User: What is the target here, and where on it does the binder sit?
The target sequence: MAMGGGHWIEKYGDVMQFLPLSLATYTLATQDYEGFKQLALGSALTLASTYAVKYSFVALSKHDEHLAQISQRPKNGSFDGFPSGHTSFAFVAAGFSHKRYGLKASLPFTLLASTVGASRIHAQRHTTAQVIAGAVLGYSLSYFSADEFDENLHLAFLMDNEKKLDQSYQNTYKLVFSYKF
The starting binder, our first template: SLEEEFIEKFNEVVDALENGESKDEIFAKAPEEEKELYKLLIIMAELVKGNPSKRAEMLEIIKEVFDELMSQ

Co-folded model of the target and the binder:
Amino acid sequence: MAMGGGHWIEKYGDVMQFLPLSLATYTLATQDYEGFKQLALGSALTLASTYAVKYSFVALSKHDEHLAQISQRPKNGSFDGFPSGHTSFAFVAAGFSHKRYGLKASLPFTLLASTVGASRIHAQRHTTAQVIAGAVLGYSLSYFSADEFDENLHLAFLMDNEKKLDQSYQNTYKLVFSYKF
Amino acid sequence: SLEEEFIEKFNEVVDALENGESKDEIFAKAPEEEKELYKLLIIMAELVKGNPSKRAEMLEIIKEVFDELMSQ
């Protein structure tokens, strides 16, 4: 059992950044396959944008560390800290759930994602600015990659599939009757 | 405040894009110490340019994130 305060907080952030996976499970379990695709897109865009910005700061730091200063991590001093990757991925859950399922549904994800951000600051892995940048990036990319969930459209999709199955069953019985006569 | 400055710079970038400036021009004009912050702002501004409803939603997102993270 790890007893160091900074150590367990870092492990918390490492685990809890995967909040979007719980939403992915929920979208599949509820047959919200369009929601799953939108979540995957928002996650992919967030990761790609996070890496693109990080890489550009690392490259800049090799020419002029002063101009890359915003990306410098507090403790180890590396220039790959902007934006915070743990925070950007955790906040995908907040942005996606807000757009897809509404503000009330997003509140627990936003709260949990903010604790991931706080854990990075407390563990001295990121500055507040790096965490805020990650949060707005992940939230906004996932929010604008999704559409509102239309309960009526989803219900109509489920009913149409049930009707098609019922029609298939009736056709089978009709063929059986025809065969006997 | 840090939130007010972030919003001001975000709005500046959105206005520039809507006035026809390219991403490269906006980046080139950015203050030396802030050029890489403007890369982030450009990504966000591209999501909402030309759409006042999306712009309003983005401003609410920024405020919500700052409120949540700065209330620690």

Reply: The target is a PAP2 family protein from Campylobacterales, possibly only one domain of it. PAP2 proteins are typically phosphatases, many of them embedded in membranes. The binder is a 72-residue minibinder that lies against a mostly helical surface. That surface is largely greasy, with the target's Phe57, Phe82, Val136, Leu137 and Phe144, but it also has polar spots such as Ser56, Ser114, Tyr139 and Tyr143. Structures and effects alike are computed, by comparing how a prediction model rates each interface, and none is measured.

User: The first round has one mutation, lysine 39 to glutamate. What does the lysine do?

Reply: Lys39, on the binder's third helix, hydrogen-bonds to the target's Ser56. The predicted effect of the swap is neutral, so the template stays. Glu39 keeps the bond to Ser56 and also touches Val53, while the binder's Gln72 loses Ala118. Probably either charged side chain can satisfy the serine.

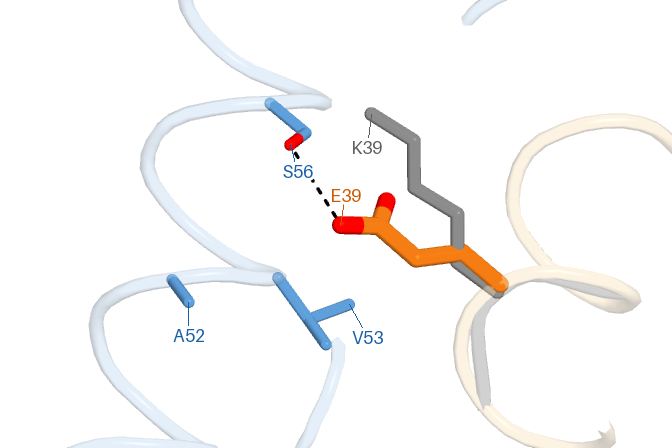
Lysine 39 to glutamate, with the old side chain in gray, the new one in orange and the target's Ala52, Val53 and Ser56 in blue. Dashes in these pictures mark polar contacts in a single prediction; the discussion ignores those that don't recur across predictions.

User: Next, three mutations together on helix four and the tail: valine 65 to arginine, glutamate 68 to phenylalanine and glutamine 72 to tryptophan.

Reply: Val65 rests on the target's Ala135 and Val136, Glu68 hydrogen-bonds to Ser114 and touches Thr110, and Gln72 meets Ala118. Together the changes have a strongly negative predicted effect, and the template is kept. Arg65 reaches Phe91 and Tyr139 as well, and Trp72 still meets Ala118, but Phe68 only grazes Ser114. Losing the polar partner for that serine may contribute, though the round can't separate the three.

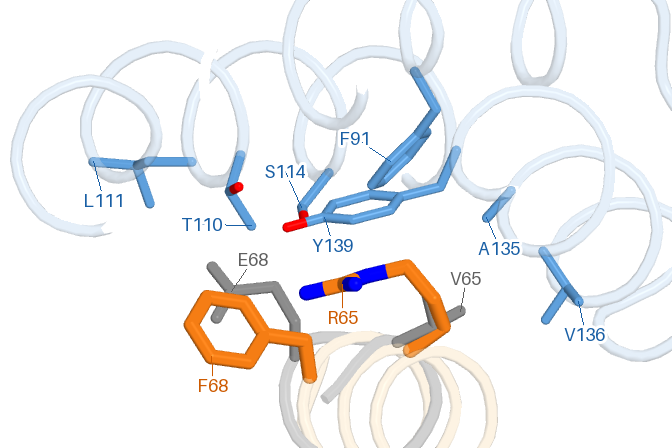
Valine 65 to arginine and glutamate 68 to phenylalanine, near the target's Phe91, Ser114, Val136 and Tyr139.

User: Now isoleucine 43 to valine, isoleucine 61 to alanine and glutamate 68 to aspartate.

Reply: Ile43 makes only light contact with the target's Ser49, Val53 and Leu137. Ile61 is busier, lying against Tyr139, Tyr143 and Phe144, and Glu68 is the residue bonded to Ser114. The predicted effect is strongly negative, so this trio is dropped. The model no longer places the binder reliably, which leaves no new contacts to read. Alanine's small size at 61 could leave the aromatic residues poorly covered, but no single mutation can be blamed.

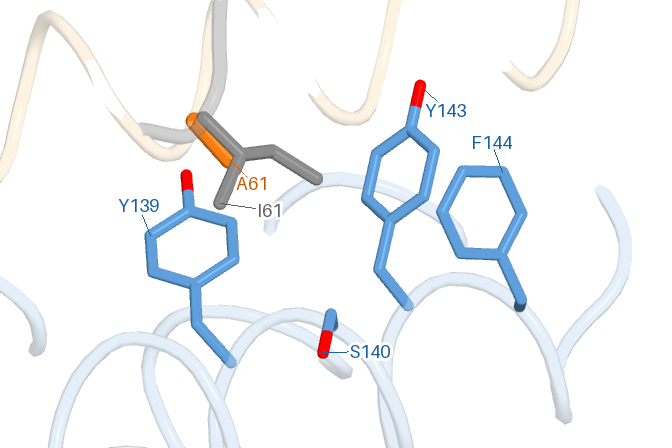
Isoleucine 61 to alanine, laid onto the earlier pose, near the target's Tyr139, Ser140, Tyr143 and Phe144.

User: What about helix three: lysine 39 to leucine, isoleucine 43 to alanine and leucine 47 to phenylalanine?

Reply: Lys39 holds Ser56, Ile43 is the light contact, and Leu47 nestles against the target's Ser140, Leu141 and Phe144. Again the predicted effect is strongly negative, and the template doesn't change. With no dependable placement, the new side chains can't be assigned contacts. A bulkier ring at 47 may crowd its neighbours, but the cause remains shared among three changes.

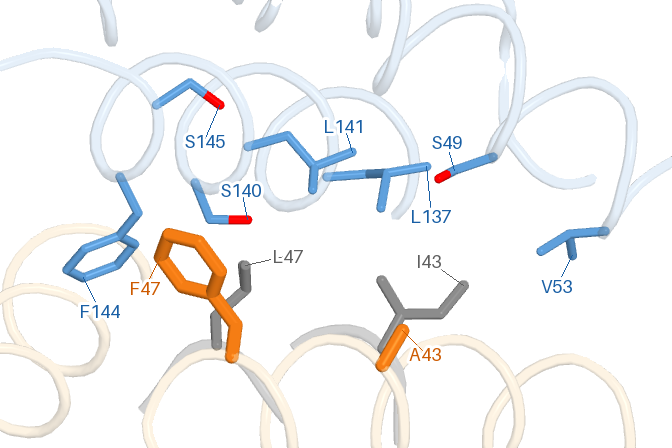
Leucine 47 to phenylalanine and isoleucine 43 to alanine, laid onto the earlier pose, near the target's Val53, Leu137, Ser140, Leu141 and Phe144.

User: The next round is a single mutation, glutamate 57 to valine.

Reply: Glu57, on helix four, hydrogen-bonds to the target's Tyr143 and also lies against Phe144. Replacing it has a strongly negative predicted effect, and the glutamate stays in the template. The predicted binding arrangement becomes unreliable. Because this mutation is alone, the loss belongs to it, and the likely reason is that valine's side chain can't hydrogen-bond to the tyrosine.

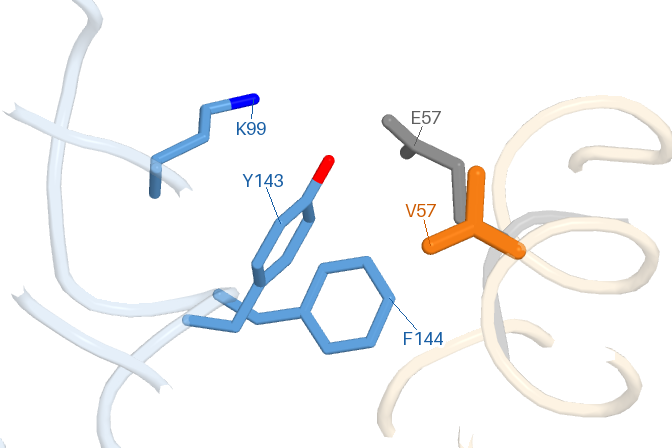
Glutamate 57 to valine, near the target's Lys99, Tyr143 and Phe144.

User: And leucine 69 to methionine?

Reply: Leu69 sits near the end of helix four, among the target's Phe91, Ser114, Val131 and Ile132. Here the predicted effect is neutral, and the leucine is retained. Met69 keeps all four contacts and adds Gly117. Both side chains are greasy and similar in size, which probably explains the tolerance.

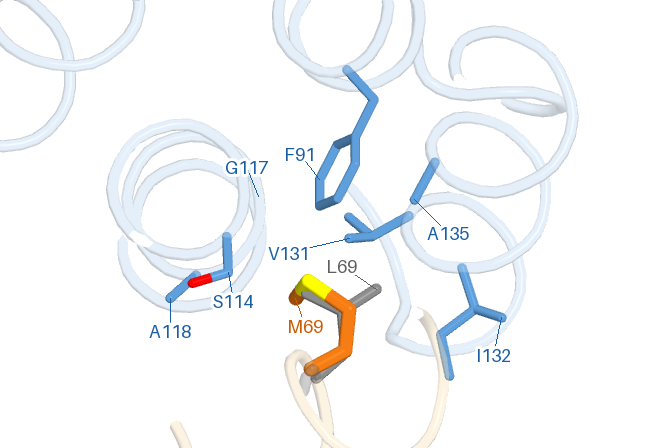
Leucine 69 to methionine, near the target's Phe91, Ser114, Gly117, Val131 and Ile132.

User: Then glutamate 34 to aspartate, lysine 39 to leucine and methionine 44 to phenylalanine.

Reply: Glu34, in a loop, has no steady contact with the target. Lys39 bonds to Ser56, and Met44 touches Val136. The predicted effect is negative, though less severe than in the worst rounds, and the template stands. Leu39 gives up Ser56 for Phe57, while Phe44 meets both Val136 and Leu137. Nearby, Ile61 gains Ser140 as Leu47 loses it. The lost hydrogen bond may matter, but the contacts don't settle which mutation is responsible.

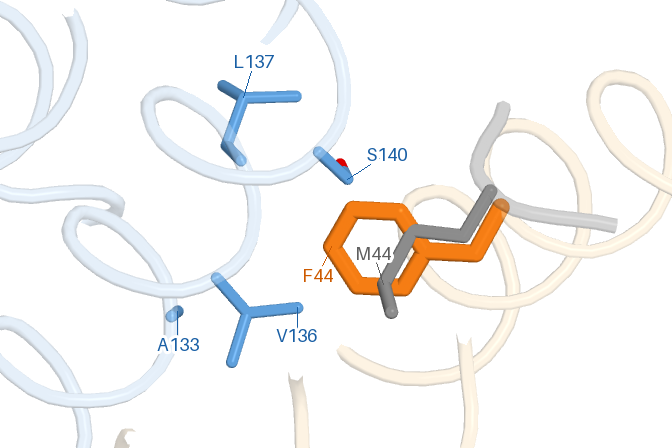
Methionine 44 to phenylalanine, near the target's Ala133, Val136, Leu137 and Ser140.

User: Next comes leucine 47 to tyrosine, by itself.

Reply: Leu47 fits against the target's Ser140, Leu141 and Phe144. The predicted effect is strongly negative, so the leucine remains. The model finds no trustworthy pose for the variant. Tyrosine is larger and carries a hydroxyl, so it is probably a poor substitute for a compact, greasy side chain here.

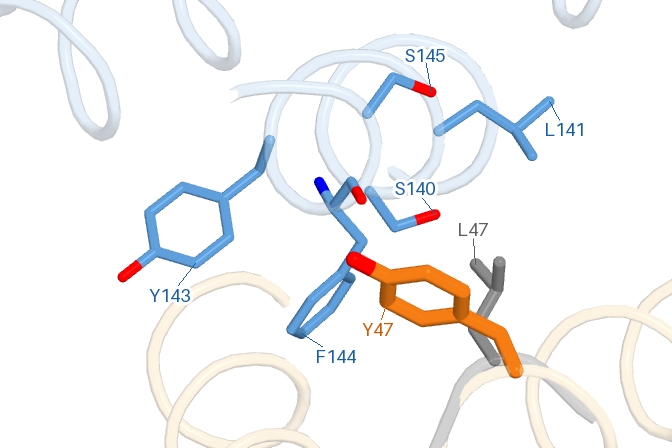
Leucine 47 to tyrosine, laid onto the earlier pose, near the target's Ser140, Leu141, Tyr143 and Phe144.

User: Now glutamate 33 to glycine, leucine 47 to glutamate and leucine 69 to glutamine.

Reply: Glu33, in the loop before helix three, just brushes the target's His66 and Leu67. The two leucines are buried in the contacts already described. This combination has a strongly negative predicted effect and is not carried forward. No reliable contacts remain to compare. Putting a charge at 47 and a polar group at 69 against greasy surroundings is a plausible cause, but the round doesn't divide the blame.

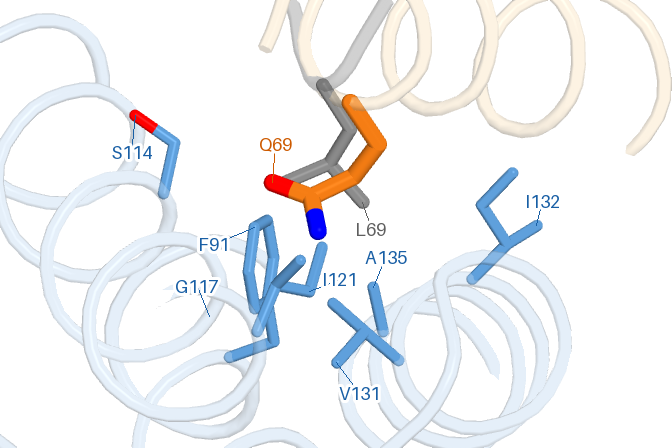
Leucine 69 to glutamine, laid onto the earlier pose, near the target's Phe91, Ser114, Val131 and Ile132.

User: What happens with glutamate 64 to aspartate?

Reply: Glu64, on helix four, hydrogen-bonds to the target's Tyr139. The predicted effect is neutral, and the template keeps its glutamate. Asp64 has no steady contact with the target, probably because its side chain is shorter. That hydrogen bond therefore seems to add little in the prediction.

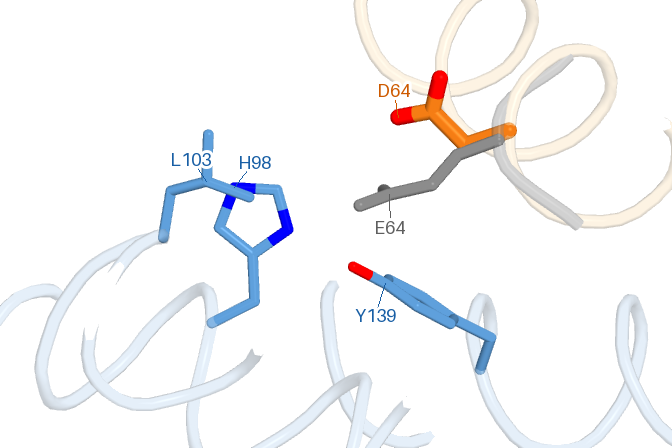
Glutamate 64 to aspartate, near the target's His98, Leu103 and Tyr139.

User: Then glutamate 33 to aspartate, valine 65 to alanine and methionine 70 to tryptophan.

Reply: Glu33 brushes His66 and Leu67, Val65 covers the target's Ala135 and Val136, and Met70 lightly touches Thr128 and Ile132. The predicted effect is strongly negative, leaving the template as it was. The modelled complex loses its definition. Alanine offers less greasy surface at 65, and tryptophan adds much bulk at 70, so either could contribute.

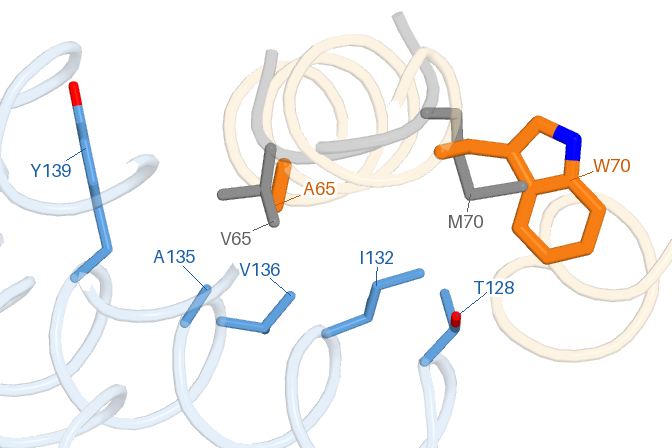
Valine 65 to alanine and methionine 70 to tryptophan, near the target's Thr128, Ile132, Ala135 and Val136.

User: Next, glutamate 32 to valine, glutamate 36 to leucine and leucine 47 to tyrosine.

Reply: Glu32 grazes the target's Leu67, Glu36 lies against Phe57 and Leu60, and Leu47 has its usual three partners. The trio's predicted effect is strongly negative, and it is set aside. Once more there is no dependable pose. Tyrosine 47 has the same result alone, so it may be enough to explain this one, which leaves the other two mutations unjudged.

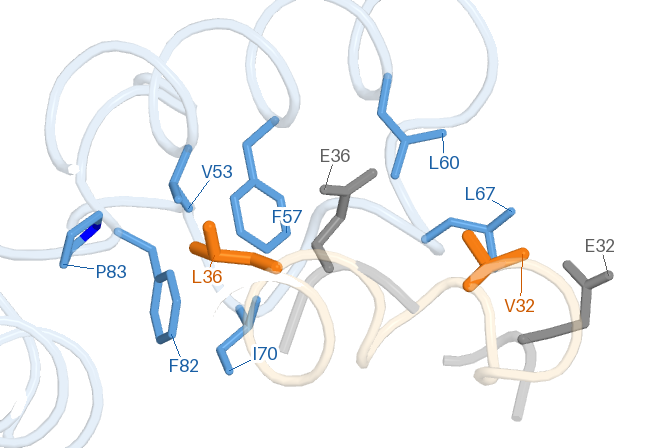
Glutamate 36 to leucine and glutamate 32 to valine, laid onto the earlier pose, near the target's Phe57, Leu60, Leu67 and Phe82.

User: Now glutamate 33 to glycine on its own.

Reply: Glu33 makes only slight contact with the target's His66 and Leu67. This time the predicted effect is strongly positive, and Gly33 enters the template. The glycine itself just grazes His66 and Ile70. Around it, the binder's Phe27 and Lys35 now reach Phe57, and the side chain of Glu36 hydrogen-bonds to the backbone of Gln69. Perhaps a small, uncharged, flexible residue lets the loop settle better.

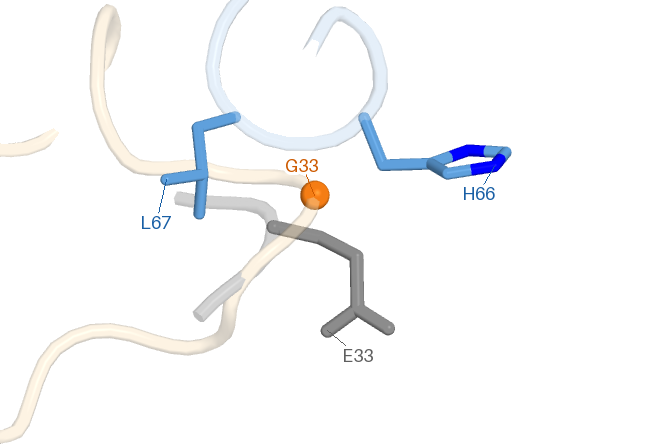
Glutamate 33 to glycine, near the target's His66 and Leu67.

User: On that new template, take glutamate 32 to histidine, glutamate 57 to glutamine and isoleucine 61 to phenylalanine.

Reply: Glu32 now touches His66 and Leu67, though it sits near the like-charged Asp64 of the target. Glu57 forms a salt bridge with Lys99 besides its bond to Tyr143, and Ile61 covers Tyr139, Tyr143 and Phe144. The predicted effect is strongly negative, so the Gly33 template carries on. The variant's contacts can't be trusted. Glutamine lacks the charge to pair with Lys99, a possible factor among three.

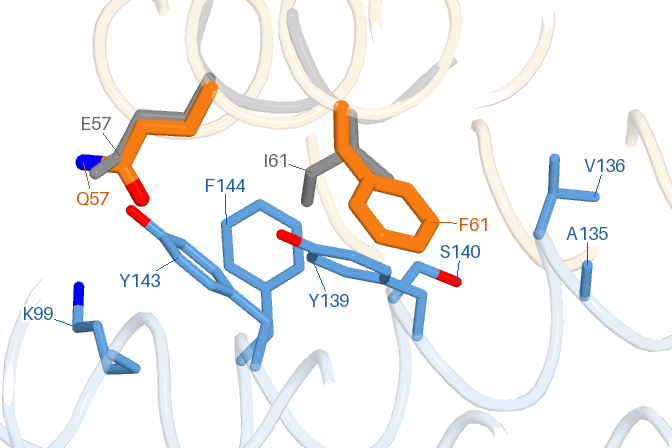
Isoleucine 61 to phenylalanine and glutamate 57 to glutamine, laid onto the earlier pose, near the target's Lys99, Tyr139, Tyr143 and Phe144.

User: And phenylalanine 27 to threonine, glutamate 32 to glutamine and glycine 33 to methionine?

Reply: Phe27 rests on the target's Phe57, Glu32 on His66 and Leu67, and Gly33 barely meets His66 and Ile70. The predicted effect is negative, and the template is unchanged. Thr27 loses its steady contact, Gln32 keeps only Leu67, and Met33 gains His66 and Leu67. Glu36 trades its bond with Gln69 for one to Ser56. Losing an aromatic side chain at 27 may hurt, but the mutations aren't separated.

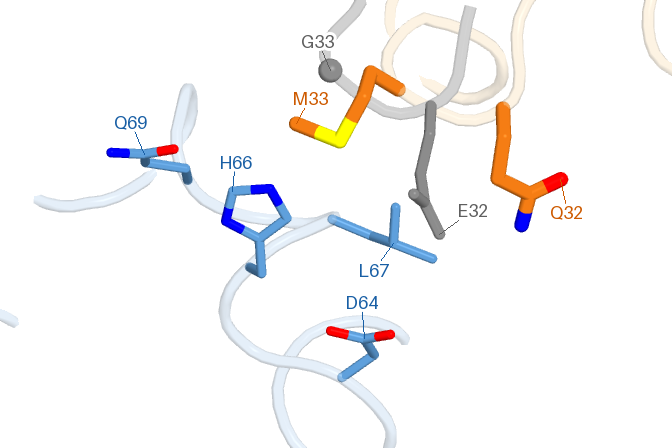
Glutamate 32 to glutamine and glycine 33 to methionine, near the target's Asp64, His66, Leu67 and Gln69.

User: Next, leucine 2 to methionine, glutamate 36 to alanine and methionine 44 to leucine.

Reply: Leu2 has no steady contact. Glu36 is well connected, with hydrogen bonds to the target's Gln69, Ile70 and Ser71 and contacts with Phe57 and Phe82. Met44 touches Val136. The predicted effect is positive, and all three mutations join the template. Met2 reaches Thr128, Leu44 adds Leu137, and Ala36 keeps Phe57 and Phe82 but gives up the hydrogen bonds. The extra greasy contacts may outweigh that loss, though no mutation can be credited alone.

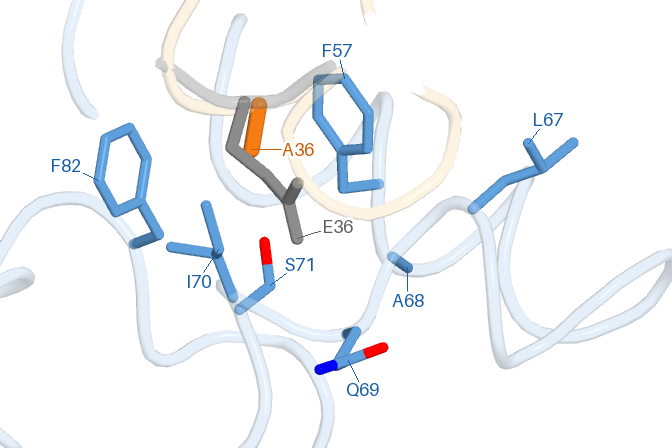
Glutamate 36 to alanine, near the target's Phe57, Gln69, Ile70, Ser71 and Phe82.

User: Where does that leave the design?

Reply: This last template is the best overall, with a predicted interface far better than the starting one. It carries Met2, Gly33, Ala36 and Leu44.
The final binder: SMEEEFIEKFNEVVDALENGESKDEIFAKAPEGEKALYKLLIILAELVKGNPSKRAEMLEIIKEVFDELMSQ

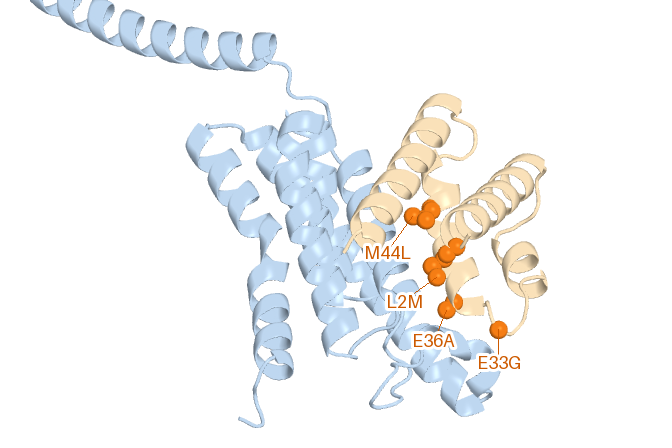
The whole final complex, with the target in pale blue, the binder in pale orange and the side chains that differ from the start as orange spheres.

User: So what does this target want from a binder?

Reply: The predictions favor a greasy face with a few well-placed polar groups. Position 47 needs leucine: tyrosine alone is strongly negative, and phenylalanine and glutamate appear only in strongly negative groups. Position 69 accepts leucine or methionine, while glutamine is doubtful. Isoleucine 61 and valine 65 look worth keeping against the target's Tyr139, Tyr143 and Val136, though their replacements were only tried in groups.

Glutamate 57 is the polar residue to protect, since it bonds to Tyr143 and valine fails there alone. Not every polar contact matters as much: aspartate at 64 loses its bond to Tyr139 at no predicted cost, and position 39 takes lysine or glutamate, with leucine seen only in losing groups.

In the loop, glycine 33 has the clearest support, and nothing larger there does well, though aspartate and methionine came with other changes. Leucine 44 and alanine 36 belong to a favorable group, so their separate worth is unknown. Avoid extra bulk or charge at 47, and don't give up the hydrogen bond at 57 for a greasy side chain. Whether the final design really binds is still unknown.